# Designing an antibody against a DUF4242 protein

The binder covers a largely helical surface of a bacterial DUF4242 domain-containing protein, along with neighbouring loops and a short stretch of strand. Charged and hydrophobic side chains lie side by side there.

Target sequence: MPRYVVERDLPDAGKLSSSDLQGISQKSCDVLEQLGPKVQWVESYVTDDKVYCVYISPDETLIRKHAELGEFPVTSIKEVKTIIDPTTAE

Starting antibody Fv: VH: EVQLVESGGGLVQPKGSLKLSCAASGFTFDDLGQNWVRQAPGKGLEWVARINDPAKYPATYYADSVKDRFTISRDDSQSMLYLQMNNLKTEDTAMYYCVRLKFDEDDGGTYSLHKYWGQGTLVTVSA VL: DIQMTQSTSSLSASLGDRVTISCRASQDIVIFLNWYQQKPDGTVKVLIYYISTLASGVPSRFSGSGSGTDYSLTISNLEQEDIATYFCQQTFAFPWTFGGGTKLEIK

Predicted structure:
Amino acid sequence: MPRYVVERDLPDAGKLSSSDLQGISQKSCDVLEQLGPKVQWVESYVTDDKVYCVYISPDETLIRKHAELGEFPVTSIKEVKTIIDPTTAE
Amino acid sequence: EVQLVESGGGLVQPKGSLKLSCAASGFTFDDLGQNWVRQAPGKGLEWVARINDPAKYPATYYADSVKDRFTISRDDSQSMLYLQMNNLKTEDTAMYYCVRLKFDEDDGGTYSLHKYWGQGTLVTVSA
Amino acid sequence: DIQMTQSTSSLSASLGDRVTISCRASQDIVIFLNWYQQKPDGTVKVLIYYISTLASGVPSRFSGSGSGTDYSLTISNLEQEDIATYFCQQTFAFPWTFGGGTKLEIK
């Protein structure tokens, strides 16, 4: 099943408190429950002014619906074609 | 250019019924979420109802004040959004706006969030 | 339900002024605060998403700030076309709710 990386521009994202991040995460989980088990949130990387979210989903449509239902910021959605790590060099 | 045009408002007596329509043009009409928002005379904005894609993730949401009296529906083949209003009350007197959220892809492959609003259609419930 | 309060219902200012409109949420809404402009003819458009992100086509004299429960919209260098009523909105939790509005008038 395809993976997607979602880029979200969010000024001062790196300054969000633990309770802010908990609230965002709960909202995301609530939306995912509405969408059903076909879309899975893997993890997100919070940086100074951007958040990069990884999902497993049958297509991009579910990723767009997640953002629409939760009104989450979206800058780009990219399908992961392959994953590499140090073992790829072997 | 994106346009949302509401119609179907008018004068109706309490306990009467009315069906509002919202026609969309200027973009591909697909599985976007669509809303009704109302404004009573001299009052603020109140969200009324939301409908998701009926084919993939059918869900409708209603404000408590209209639940079981109003029904939101859509016809994507005609780019239409509807609000069936039954058992109308004087409190339902308001300007009704069609509101749509869309993530548009800009040049260069980035997305921008847009909330489009129609001009509104007036519903007056008066004995 | 999350209540959104705009304590100032109307505000008068002069052309060229800097104006700040306040909005308070009944609980922390994190980043999920939008601002809307309603012109006298009734047309509504979004000005700001997520506290501070300007919507497409909105002049840079508009800015937003705030966190937690307290938010503000600032208009620098007020222009005639800025005569409108301004609403805040939270989208953190269902149902989505709006502030009561602040009507801005030019002296």

All structures and outcomes here are computed, not measured. H: and L: mark the binder's heavy and light chains, target residues have no prefix, and numbering is sequential along each chain. Each mutant is compared with the parent sequence, the best design so far, and replaces it only by ranking better.

## H:D31F + L:F92L

Problem: The H:D31 backbone hydrogen-bonds to K65, while L:F92 rests on G23 and bonds to K27 through its backbone. What do these replacements do?

Solution: The mutant ranks far worse. It has no reliable pose, so contacts cannot explain why.

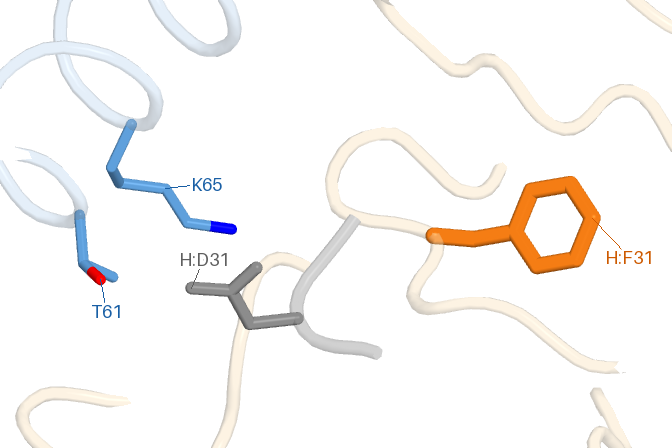
H:D31F overlaid on the parent pose near T61 and K65, with the old side chain gray, the new orange and target residues blue. Throughout, dashed lines are the polar contacts of just the one model drawn; the text follows the consensus of the predictions, so the two can differ.

## H:D31N + H:F103L + H:Y111R + L:V30K

Problem: H:D31 bonds to K65, H:F103 touches A67, E68 and V74, and L:V30 meets D20 and I24. H:Y111 hydrogen-bonds to E60 and lies along R64 and V74–I77. How does the mutant fare?

Solution: Predicted binding is much weaker. The placement is uncertain, though losing two aromatic rings may contribute.

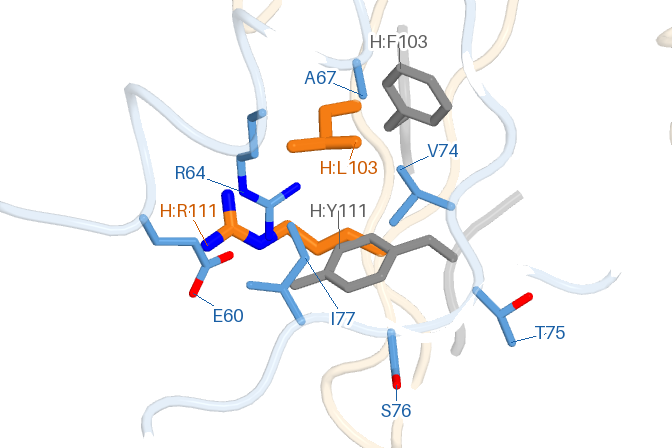
H:Y111R + H:F103L overlaid on the parent pose near E60, R64 and V74.

## H:G109E + H:Y111D + L:F32A

Problem: H:G109 grazes T75 and S76, H:Y111 bonds to E60, and L:F32 covers I24, K27 and F72. What follows from two acids and an alanine?

Solution: They rank far worse, without a dependable pose. Lost packing and repulsion from E60 are plausible causes.

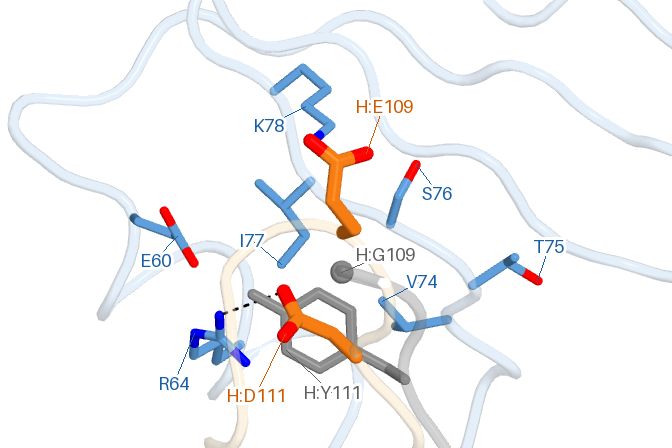
H:Y111D + H:G109E near E60, T75 and S76.

## H:G33F + H:K115Q + L:D28F

Problem: H:G33 has no steady contact, H:K115 forms a salt bridge with E71, and L:D28 sits near the like-charged D20. What is the net effect?

Solution: Predicted binding weakens. No clear pose emerges, but losing the salt bridge may matter.

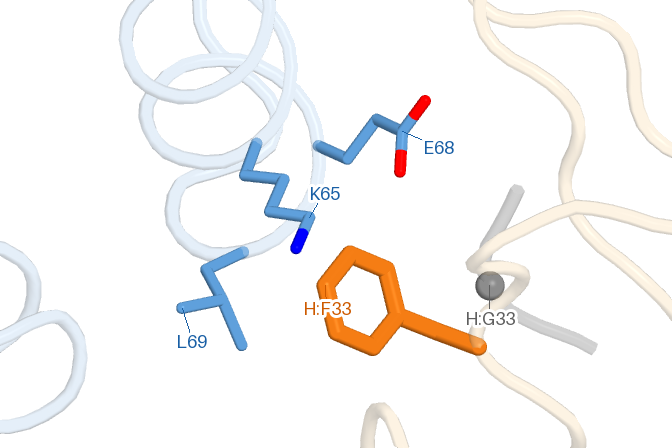
H:G33F near K65, E68 and L69.

## H:G108S + H:T110R + L:W96Y

Problem: H:G108 lacks a steady partner, H:T110 grazes T75, and L:W96 brushes E71. Do these positions matter?

Solution: The mutant ranks far better and becomes the parent sequence. H:R110 forms a salt bridge with D9, L:Y96 hydrogen-bonds to K27, and H:S108 stays unengaged. Either new polar link could contribute.

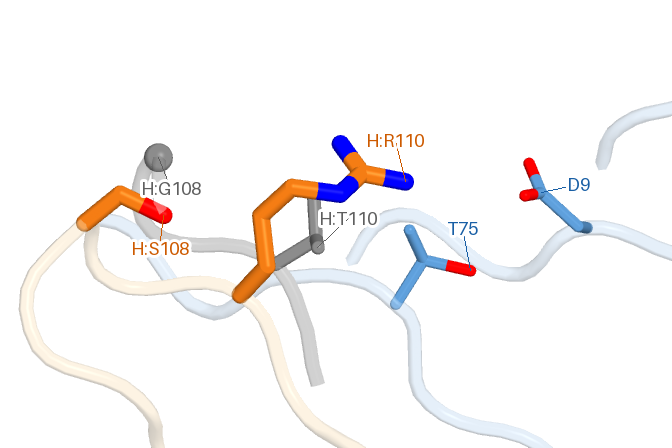
H:T110R + H:G108S with D9 and T75.

## H:Y57F + L:F32L + L:Y50K

Problem: H:Y57 touches L35, and L:F32 covers I24, K27 and F72. L:Y50 lies against E71–P73 and hydrogen-bonds to that loop's backbone. What happens when all three change?

Solution: Much weaker binding is predicted, with no trustworthy pose. Removing two rings from the loop is a possible cause.

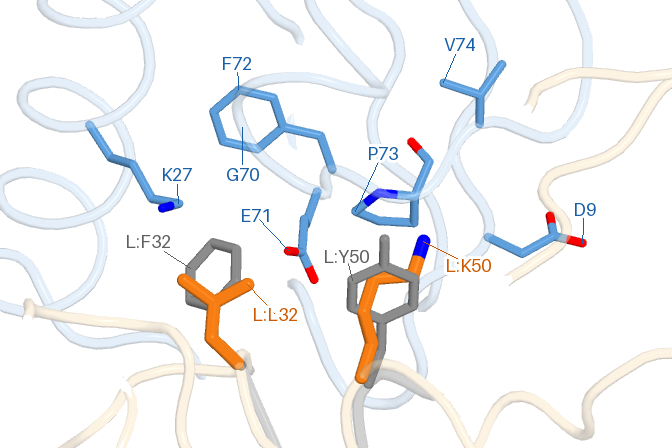
L:Y50K + L:F32L overlaid on the parent pose near K27 and E71–P73.

## H:L32A + L:I31T + L:F92L

Problem: H:L32 grazes K65 and E68, L:I31 touches L10 and P73, and L:F92 rests on G23. How do smaller residues fare?

Solution: They rank worse. L:T31 loses P73, L:L92 trades G23 for a backbone bond to K27, and H:A32 only brushes E68. Reduced hydrophobic packing may be responsible.

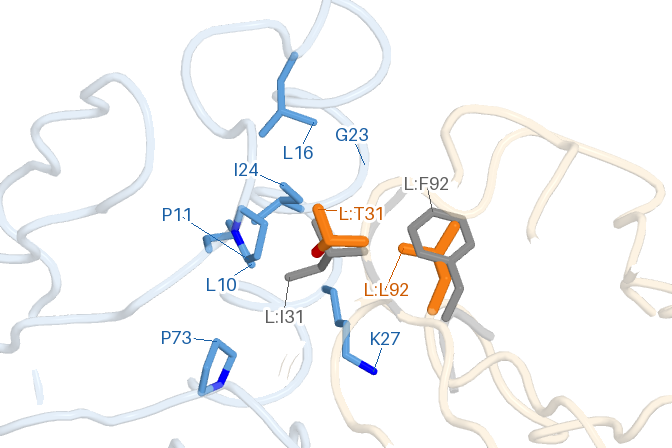
L:I31T + L:F92L near L10, G23, K27 and P73.

## H:S112P + L:V30I

Problem: H:S112 has no steady contact, and L:V30 meets D20 and I24. What do proline and isoleucine change?

Solution: Predicted binding is stronger, and both mutations carry forward. L:I30 also reaches G23, H:P112 grazes V74 and T75, and H:F103 exchanges A67 and E68 for R64. Fuller packing or a stiffer CDR-H3 loop could explain the gain.

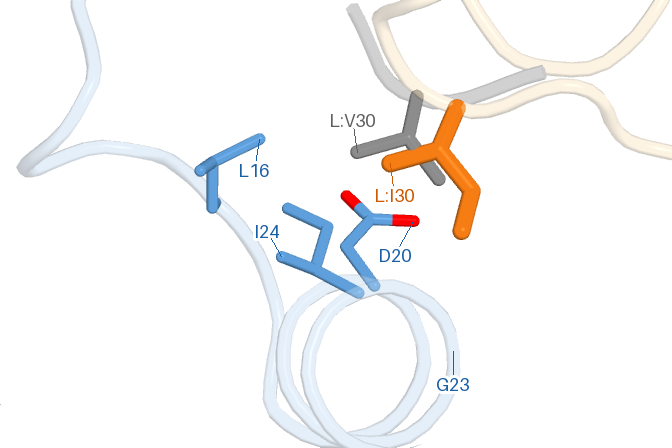
L:V30I near D20, G23 and I24.

## H:G33L + H:K56V + H:F103V + L:D28K

Problem: The H:G33 backbone now bonds to E68, H:K56 is unengaged, H:F103 touches R64, V74 and I77, and L:D28 faces D20. Where does this combination rank?

Solution: It ranks better and becomes the parent sequence. In a shifted pose, H:L33 meets E68 and L69, H:V56 meets L35 and K65, and H:V103 contacts R64, A67 and E68. L:K28 replaces a likely repulsion with a salt bridge to D20. Both packing and charge pairing may help.

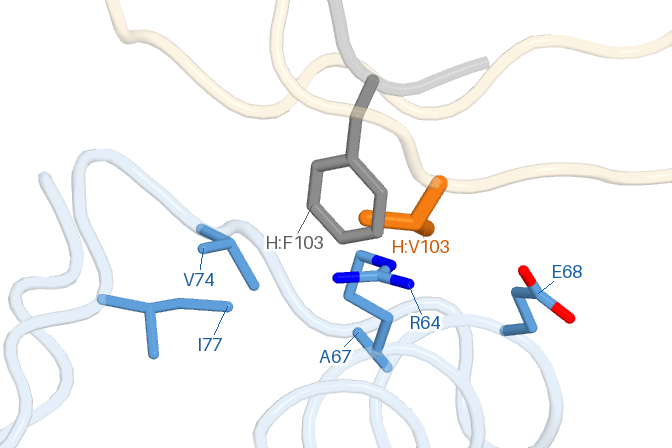
H:F103V near R64, A67, E68 and V74.

## H:R110Y + H:Y111H + L:T91R

Problem: H:R110 pairs with D9, H:Y111 spans E60, R64 and the strand, and L:T91 contacts K27 and E71. What do these swaps bring?

Solution: Predicted binding is far weaker. H:Y110 reaches R64, E68 and V74, and L:R91 pairs with E71, but H:H111 holds no steady contact. The new links apparently cannot offset those lost.

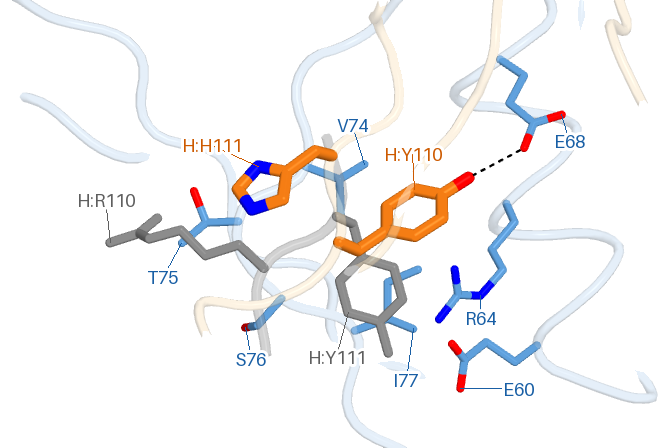
H:Y111H + H:R110Y near E60, R64, E68 and V74.

## H:Q34M + H:P58Y + L:F32W

Problem: H:Q34 and H:P58 lack steady contacts, while L:F32 touches K27 and F72. How does the mutant compare?

Solution: It ranks better, and all three mutations are kept. L:W32 adds packing against I24 and E71, plus a hydrogen bond to the E71 backbone. Its larger ring and NH donor are the likeliest explanation, though the other two, still unengaged, could act indirectly.

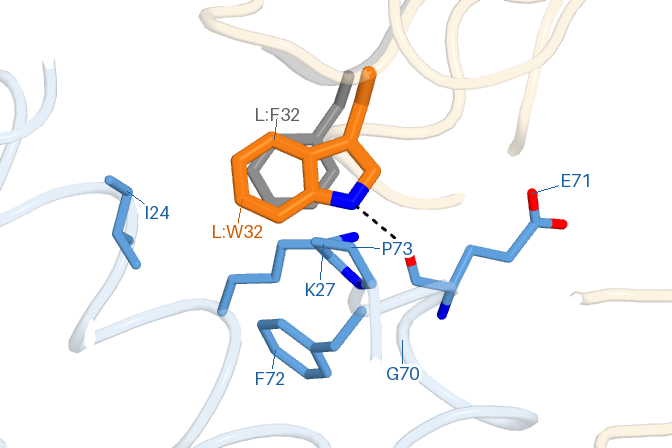
L:F32W near I24, K27, E71 and F72.

## H:R110L + L:T91S

Problem: H:R110 now only grazes T75, while L:T91 hydrogen-bonds to K27 and E71. What do leucine and serine do?

Solution: The ranking is about the same, so the parent sequence stays. Both residues keep these contacts, serine presumably because it retains a hydroxyl. The arginine appears dispensable here.

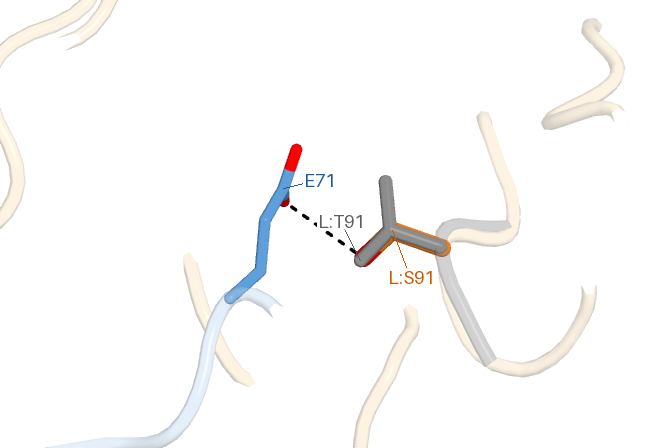
L:T91S beside E71.

## H:N52Y + H:K102R + L:K28Y

Problem: H:N52 brushes Q34 and L69, H:K102 lies near K65, and L:K28 pairs with D20. What is the result?

Solution: Predicted binding is essentially unchanged, and nothing carries forward. H:Y52 bonds to Q34 and touches L35, H:R102 faces the like-charged R64, and L:Y28 meets D20 without a salt bridge. Gains and losses may cancel.

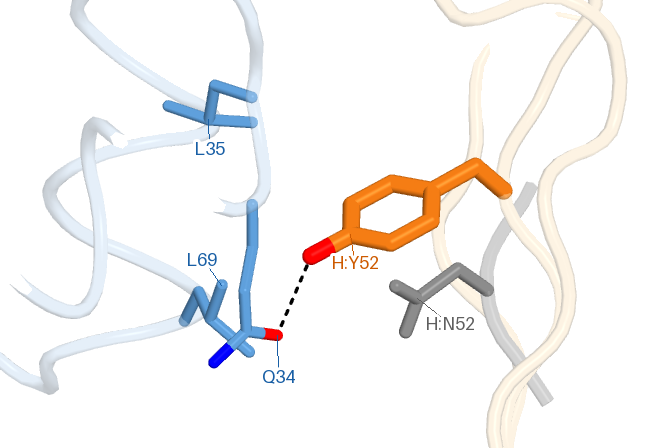
H:N52Y near Q34, L35 and L69.

## L:F92S + L:Y96F

Problem: L:F92 lies against G23 and K27, while L:Y96 touches E71 and bonds to the L69 backbone. How does this pair fare?

Solution: It ranks worse. L:S92 keeps only its backbone bond to K27, and L:F96 merely skims L69 and E71. The missing ring, the missing hydroxyl or both could be responsible.

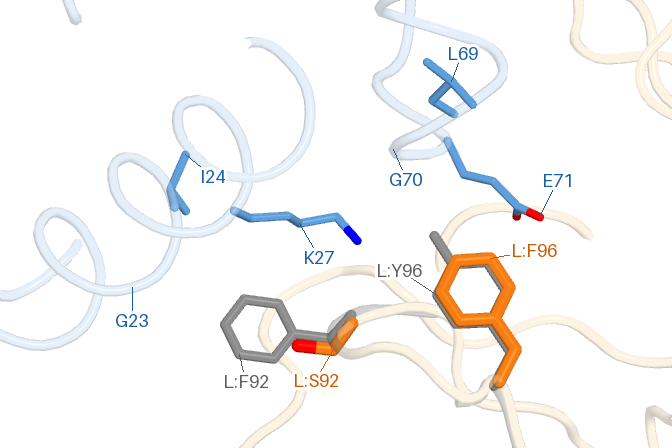
L:Y96F + L:F92S near G23, K27, L69 and E71.

## H:L33Y + L:F92V

Problem: H:L33 rests on E68 and L69, and L:F92 on G23 and K27. What if one grows and the other shrinks?

Solution: The mutant ranks far worse. H:Y33 keeps only L69, and L:V92 scarcely reaches K27, suggesting a poorer fit at both sites.

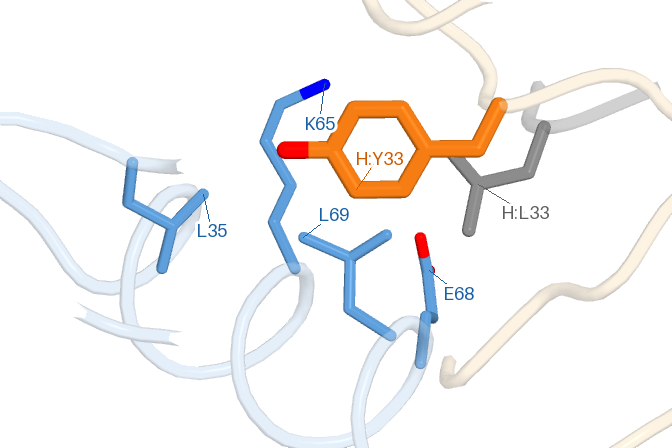
H:L33Y near L35, E68 and L69.

## H:Y57S + H:L113R + L:W32F

Problem: H:Y57 bonds to the L35 backbone, H:L113 touches E71, and L:W32 spans I24, K27, E71 and F72. How does the prediction respond?

Solution: Predicted binding is weaker. H:R113 gains bonds to the A67 and F72 backbones, but H:S57 disengages and L:F32 loses I24 and E71. This fits a preference for tryptophan without isolating it.

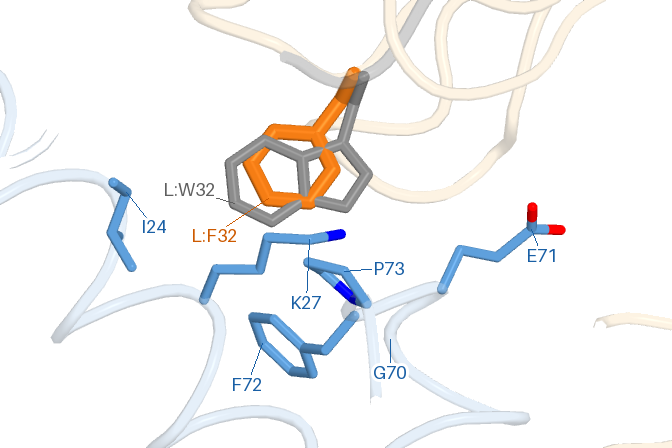
L:W32F near I24, K27, E71 and F72.

## H:Y57M + H:L101W + L:I31M

Problem: H:Y57 bonds to L35, H:L101 touches E68 and E71, and L:I31 meets L10 and P73. Where do these replacements rank?

Solution: They rank worse. H:M57 disengages, H:W101 gains a bond to the E68 backbone but loses E71, and L:M31 keeps both partners. The lost heavy-chain contacts may explain the decline.

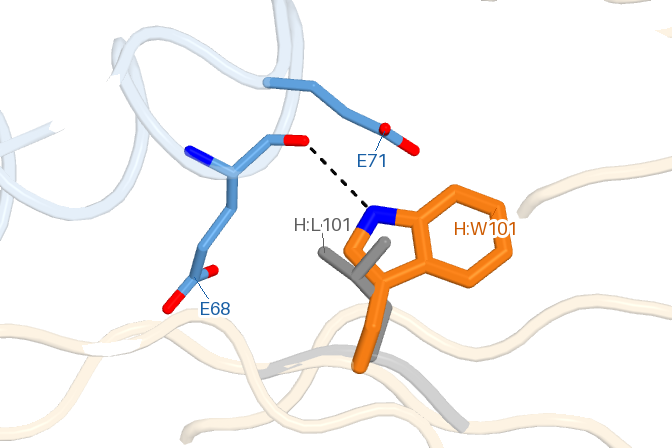
H:L101W near E68 and E71.

## The resulting design

The best design comes from the H:Q34M + H:P58Y + L:F32W mutant. It inherits H:G33L + H:K56V + H:F103V + H:G108S + H:T110R + H:S112P + L:D28K + L:V30I + L:W96Y, ranks far better than the start and has a confidently predicted interface.

Final sequence: VH: EVQLVESGGGLVQPKGSLKLSCAASGFTFDDLLMNWVRQAPGKGLEWVARINDPAVYYATYYADSVKDRFTISRDDSQSMLYLQMNNLKTEDTAMYYCVRLKVDEDDSGRYPLHKYWGQGTLVTVSA VL: DIQMTQSTSSLSASLGDRVTISCRASQKIIIWLNWYQQKPDGTVKVLIYYISTLASGVPSRFSGSGSGTDYSLTISNLEQEDIATYFCQQTFAFPYTFGGGTKLEIK

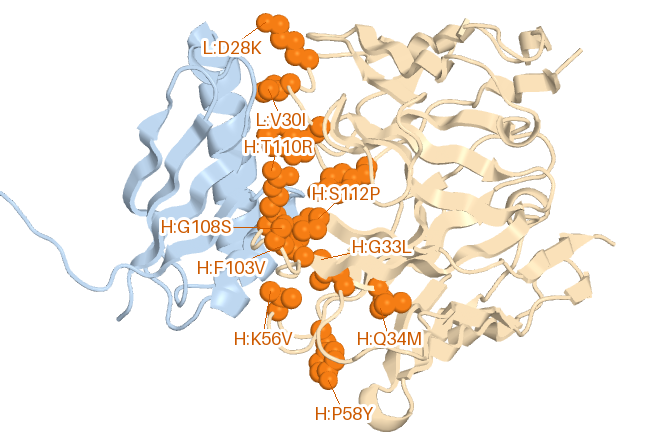
The final complex, with the target pale blue, the binder pale orange and side chains that differ from the start as orange spheres.

## What this target wants

The predictions favor aromatic and polar groups around the E71–P73 loop. L:W32 and L:Y50 cover it and hydrogen-bond to its backbone, while E71 takes a positive charge from H:K115 and a hydroxyl from L:T91 or L:S91. Nearby, L:Y96 bonds to the L69 backbone.

Along the D20–K27 helix, they favor hydrophobic packing from L:I30 and L:F92, with lysine or tyrosine at L:28 facing D20. On the heavy chain, aliphatic H:L33, H:V56, H:L101 and H:V103 fit against R64–L69, H:Y57 bonds to the L35 backbone, and H:Y111 links E60 to the strand.

The predictions disfavor replacing H:Y111, H:Y57 or L:F92, or shrinking the ring at L:32, since every mutant that does so ranks worse. Because mutations always come in groups, each single-position preference remains an inference.